The target is an XRE family transcriptional regulator from Nocardioides: MATPEHVLMSDAIFLSMSGEGRRLRERADVSVPEVAAAAGTDVLTLLRWETGQVLPSGSQSMDWARVVHVLRCREPASHDALDGSCPCS

The starting design is a 67-residue minibinder: QELLERAVRALERLERIAGMDWRRVLIELRRKFRRFIRRQSEGARERALRRFLRVIRRIIRRIRRAQ

A model of the two together, with the target as the first chain:
Amino acid sequence: MATPEHVLMSDAIFLSMSGEGRRLRERADVSVPEVAAAAGTDVLTLLRWETGQVLPSGSQSMDWARVVHVLRCREPASHDALDGSCPCS
Amino acid sequence: QELLERAVRALERLERIAGMDWRRVLIELRRKFRRFIRRQSEGARERALRRFLRVIRRIIRRIRRAQ
């Protein structure tokens, strides 16, 4: 079942403001350019999202939340992070 | 302030035009934030709260500009 856009947008904003987006990427050992490419944005924008310098918005920010969800689902120890959005646990 | 009333009207327009339900976004964000705050140490809670309030102000400004 597809994740509603309002859930994805709230996830993106939360991942940015809490620092969890960066933490989950680093725990998955994935580079900033790899995540930026997957989300359809550039490296600078992703860095600004991860540090909370810019408010995530638009379809690219929802794609970022989807990418982070995928990274989280690949880690057995991460299933209670954002929970509810990820069916893998 | 009167910011809330403008945000409600902007959300109604944005929901129809942009396809984004900002009202639901804010409800979900508040839920996620409350859970996150409970997990923080006492010293980190104030910083997290200030950051959250700043984000809320940015969202409200974004909604207002979309008019």

The site has two parts. A helical stretch of the target presents the nonpolar M9, I13, F14 and M17 among the polar H6, S10, D11 and S18. The binder's helix 2 lies along this stretch, while its helix 3 reaches from M17 to a target loop that includes G52, V54, L55 and S57.

Each trial mutates the running best, initially the starting design. All structures and changes in binding are computed, not measured.

## Trial 1: K32E/F36Q

Both mutations fall in binder helix 2. K32 forms a salt bridge with target D11, hydrogen-bonds to S10 and touches F14, while F36 rests against target F14 and S18.

Introduced into the running best, K32E/F36Q produces a large predicted loss in binding. The variant cannot be placed reliably on the target. Glutamate would probably repel D11, and glutamine offers F14 no ring, but their effects cannot be separated.

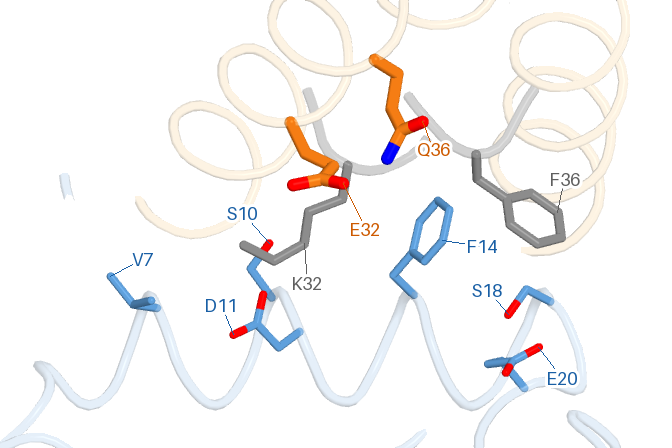
K32E/F36Q near target S10, D11, F14 and S18, with old side chains in gray, new ones in orange and target residues in blue. Dashes in these pictures mark polar contacts in a single prediction; the description keeps to bonds found in a majority of the models.

## Trial 2: L29E/F36M

Binder L29, in the middle of helix 2, sits against target I13, F14 and M17. F36 again starts out beside F14 and S18.

The way I see the prediction, L29E/F36M is a large loss for binding. No dependable model of the complex emerges. Burying a carboxylate among nonpolar side chains is costly, so I suspect L29E, although F36M may contribute.

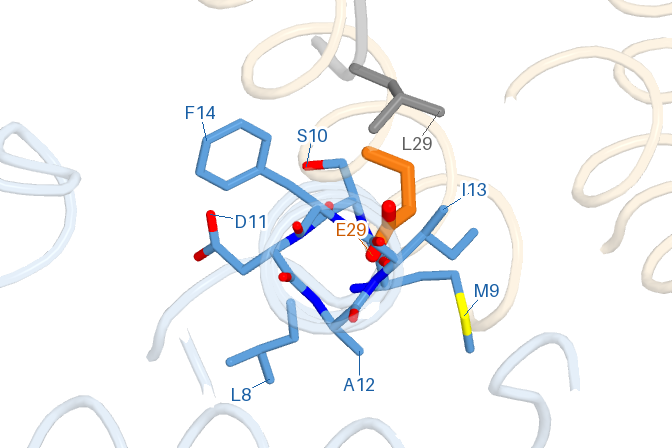
L29E, overlaid on the earlier design's pose, near target S10, I13 and F14.

## Trial 3: F33L/F36K

This pair replaces neighboring rings on binder helix 2: F33, which touches target M17, and F36, which covers F14 and S18.

The binder bearing F33L/F36K is predicted to engage the target less tightly than the running best does. L33 only grazes F14, and K36 keeps F14 but not S18. Binder R35 gains target D83, but helix 3 loses contacts with target T51 and L55. Poorer coverage of the nonpolar patch is a plausible cause.

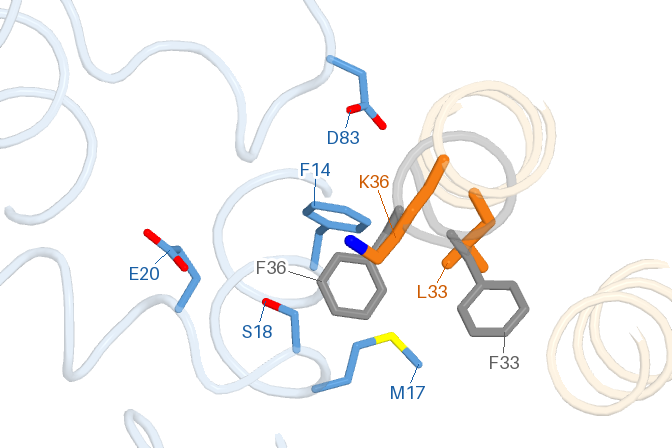
F33L/F36K beside target F14, M17 and S18.

## Trial 4: F33W/R58M

Binder F33 touches only target M17. On helix 3, R58 hydrogen-bonds to the backbone of target G52 and leans on L55.

Introduced into the running best, F33W/R58M produces a predicted gain in binding, and both mutations are carried forward. W33 spans target F14, M17 and S18. M58 gives up the hydrogen bond but meets target M17, V54 and L55.

Nearby, binder L29 trades M17 for S10, and R62 gains a hydrogen bond to the L55 backbone. Binder F52 leaves M17, and R51 loses its bond to target T51. Broader nonpolar contact probably outweighs these losses, though this trial cannot apportion the credit.

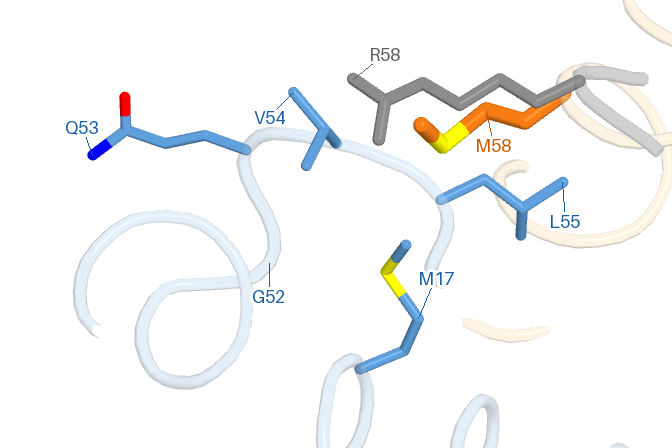
R58M among target M17, G52, V54 and L55.

## Trial 5: W33F

Binder W33, which spans target F14, M17 and S18, returns to phenylalanine while M58 stays.

As I read the prediction, W33F is a loss for binding. F33 reaches only M17. Binder L29 and F52 regain M17, but M58 loses it. This single reversion shows that tryptophan contributes in the model, probably because its larger ring covers more of the target helix.

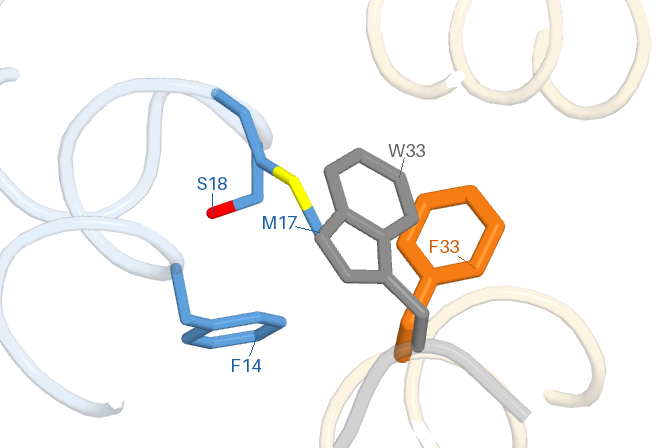
W33F beside target F14, M17 and S18.

## Trial 6: W22D/V25W

Near the start of binder helix 2, W22 touches target I13, and V25 nestles against H6, M9 and S10.

The binder bearing W22D/V25W is predicted to engage the target far less tightly than the running best does. Its placement is too uncertain to read contacts from. Aspartate is a poor partner for I13, and tryptophan may not fit the space that valine occupies. Either could be responsible.

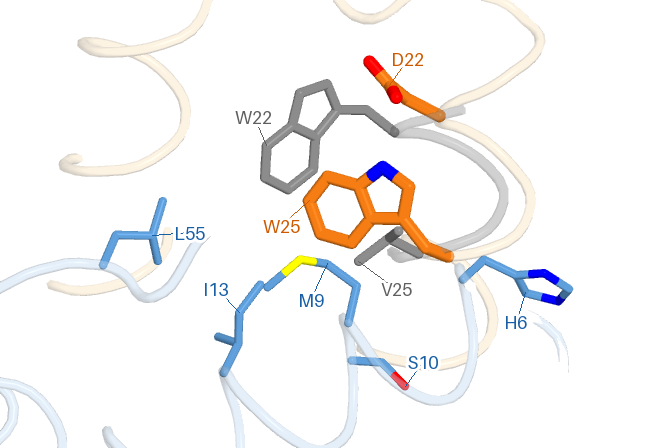
W22D/V25W, overlaid on the earlier design's pose, near target H6, M9, S10 and I13.

## Trial 7: W33F/M58Q

Binder W33 covers target F14, M17 and S18, while M58 links M17 to the target loop at V54 and L55.

Introduced into the running best, W33F/M58Q produces a predicted loss in binding. F33 again reaches only M17, and Q58 merely brushes target Q53, V54 and L55. Glutamine is about as long as methionine, but its amide seems less suited to this surface. Since W33F is unfavorable by itself, the cost of M58Q remains unclear.

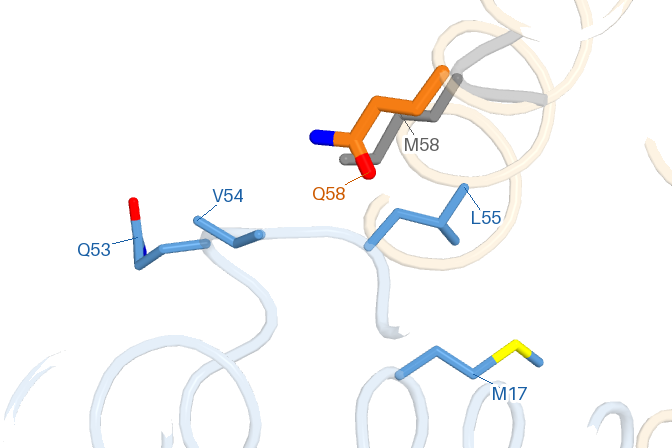
M58Q near target M17, Q53, V54 and L55.

## Trial 8: F36W/M58W

Tryptophan replaces both binder F36, which lies against target F14 and S18, and M58, which meets target M17, V54 and L55.

The way I see it, F36W/M58W is a large predicted loss for binding. W36 keeps the same partners, but W58 retains only L55. Binder R54 and R62 also lose their hydrogen bonds to the target loop's backbone. A bulky ring at 58 may hold helix 3 away from the loop, though F36W could share the blame.

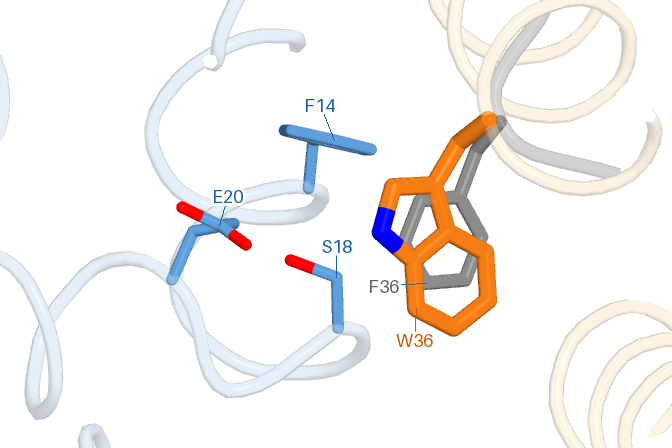
F36W beside target F14, S18 and E20.

## Trial 9: W33N/M58I

These mutations replace the binder residues that share target M17: W33, which also covers F14 and S18, and M58, which also meets V54 and L55.

The binder bearing W33N/M58I is expected to engage the target far less tightly than the running best does. N33 makes only glancing contact with F14 and M17, and I58 reaches L55 alone. Binder I59 and R62 no longer rest against L55, while M20 and K32 find new partners at the margins. A small polar residue at 33 and a shorter, branched one at 58 probably leave M17 poorly covered.

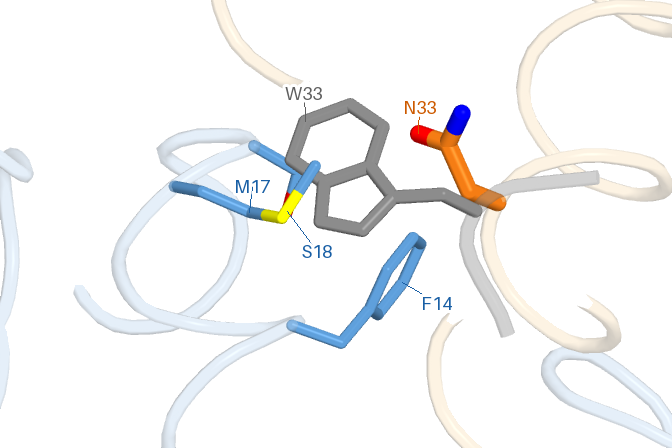
W33N near target F14, M17 and S18.

## Trial 10: R54M/M58F

On binder helix 3, R54 hydrogen-bonds to the backbone of target G52, and M58 touches target M17, V54 and L55.

Introduced into the running best, R54M/M58F produces a computed loss in binding. M54 finds no lasting partner, and F58 keeps M17 but loses the loop. Binder R51 picks up M17. Both mutations remove links to the loop, which likely explains the loss.

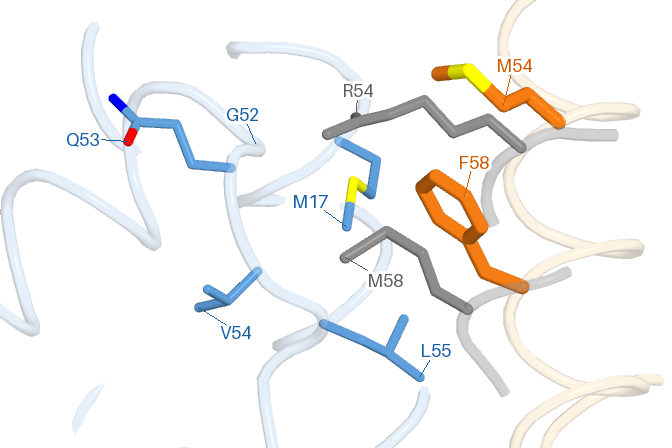
R54M/M58F near target M17, G52, V54 and L55.

## Trial 11: R24M/L29Y

On binder helix 2, R24 lies against target H6, and L29 fits among target S10, I13 and F14.

To my eye, the prediction makes R24M/L29Y a large loss for binding. M24 still touches H6, and Y29 keeps I13 and F14 while losing S10. So small a change in contacts does not explain the size of the loss. Tyrosine may crowd the site, but R24M is not tested separately.

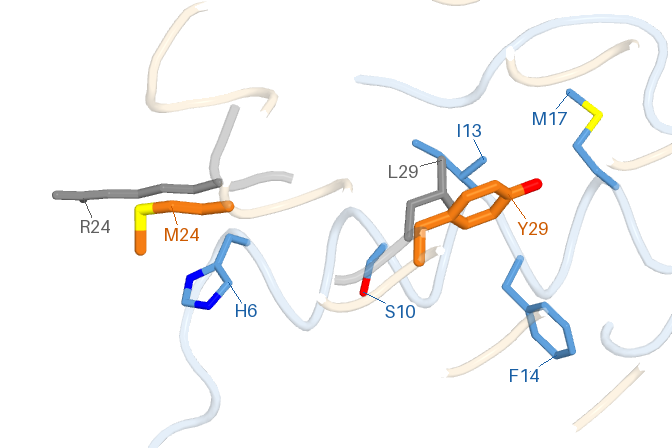
R24M/L29Y near target H6, S10, I13 and F14.

## Trial 12: R62L

Late in binder helix 3, R62 rests against target L55 and hydrogen-bonds to both its backbone and S57.

The binder bearing R62L is predicted to engage the target less tightly than the running best does. L62 still touches L55, but its side chain cannot form hydrogen bonds. This end of the loop therefore seems to need a polar partner as well as nonpolar contact.

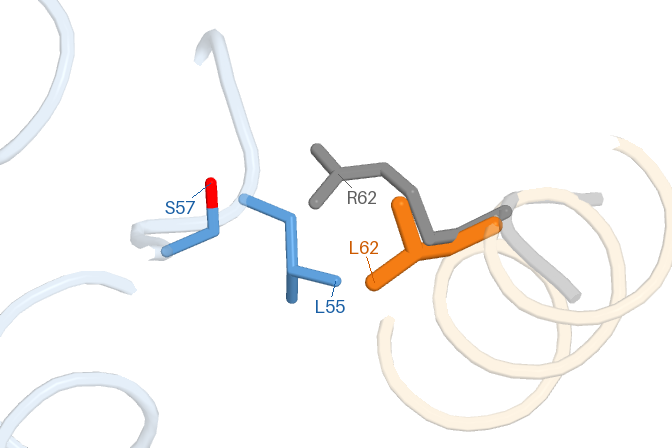
R62L beside target L55 and S57.

## Trial 13: K32L/F36H

Binder K32 pairs with target D11, hydrogen-bonds to S10 and touches F14. F36 lies against target F14 and S18.

Introduced into the running best, K32L/F36H produces essentially no net change in predicted binding, and it is not carried forward. L32 loses the salt bridge and hydrogen bond but stays against S10 and F14, while H36 keeps F14 and S18. The salt bridge thus appears dispensable here, although the two mutations could offset each other.

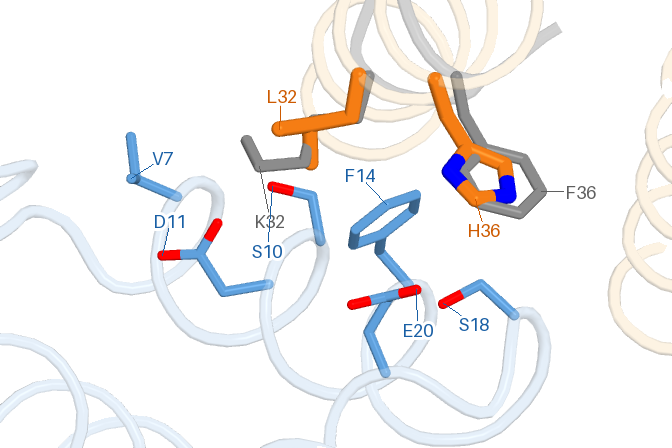
K32L/F36H near target S10, D11, F14 and S18.

## Trial 14: W22R

Binder W22, at the edge of the interface, touches target I13.

The way I see the prediction, W22R is a loss for binding. R22 makes no consistent contact with the target. Binder L29 also loses S10, though R51 gains a hydrogen bond to the backbone of target S18. A flexible, charged side chain probably shields I13 less well than a broad ring does.

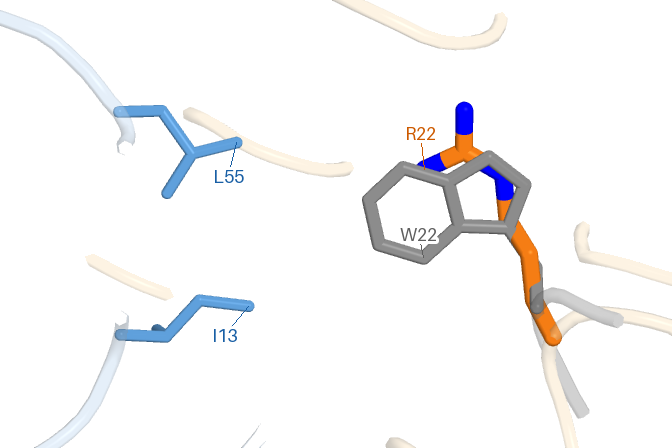
W22R near target I13 and L55.

## Trial 15: L29G

This mutation removes the side chain of binder L29, which contacts target S10, I13 and F14.

The binder bearing L29G is predicted to engage the target far less tightly than the running best does. The model no longer settles on a reliable complex. Glycine probably leaves a cavity at the center of the interface, and it may also destabilize helix 2.

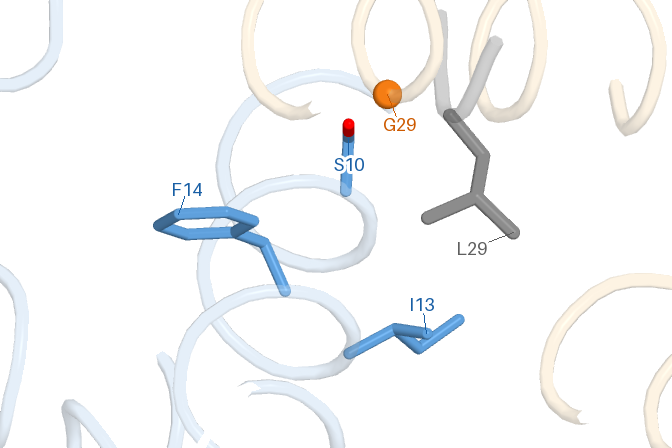
L29G beside target S10, I13 and F14.

## Trial 16: V25I

Binder V25 sits against target H6, M9 and S10. Isoleucine keeps its branched shape and adds one carbon.

Introduced into the running best, V25I produces a predicted gain in binding and is carried forward. I25 has the same partners, so the contacts alone do not explain the gain. The extra carbon may simply fill the space more snugly.

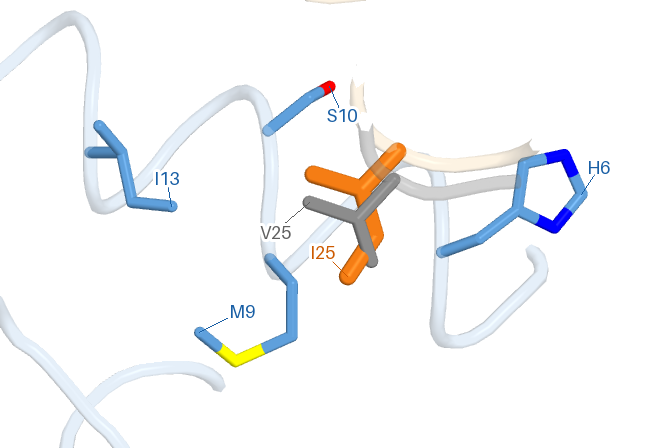
V25I among target H6, M9, S10 and I13.

## What the target wants

The best design overall carries V25I/F33W/R58M and is predicted to bind far better than the starting design, with a confidently modelled interface.

Its sequence is: QELLERAVRALERLERIAGMDWRRILIELRRKWRRFIRRQSEGARERALRRFLRVIRMIIRRIRRAQ

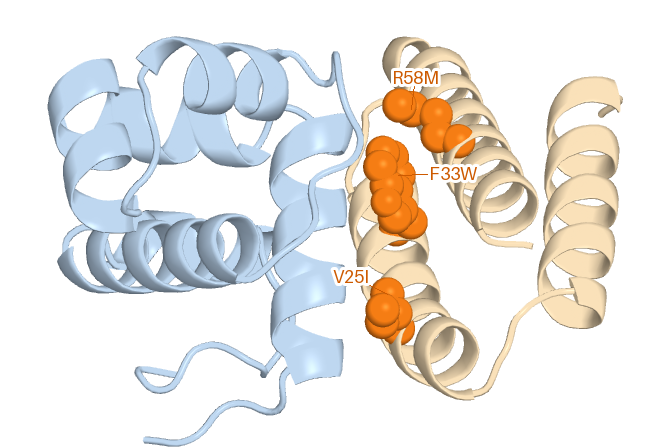
The final complex, with the target in pale blue, the binder in pale orange and side chains that differ from the start as orange spheres.

The predictions favor a well-fitted nonpolar face on binder helix 2. They prefer tryptophan at 22 against target I13, isoleucine at 25 against H6, M9 and S10, leucine at 29 against I13 and F14, and tryptophan at 33 across F14, M17 and S18. Positions 32 and 36 allow some latitude, since leucine with histidine does about as well as lysine with phenylalanine.

On helix 3, the predictions favor arginine at 62 for hydrogen bonding to the target loop. Flexible methionine at 58 best bridges target M17, V54 and L55, and binder R54 adds a bond to target G52, though neither position is tested alone.

The clearest changes to avoid are stripping the side chain from 29, shrinking the ring at 33, putting arginine at 22 and removing the polar group at 62. Paired mutations also caution against acidic residues at 22, 29 or 32, and against bulky rings at 25, 29 or 58.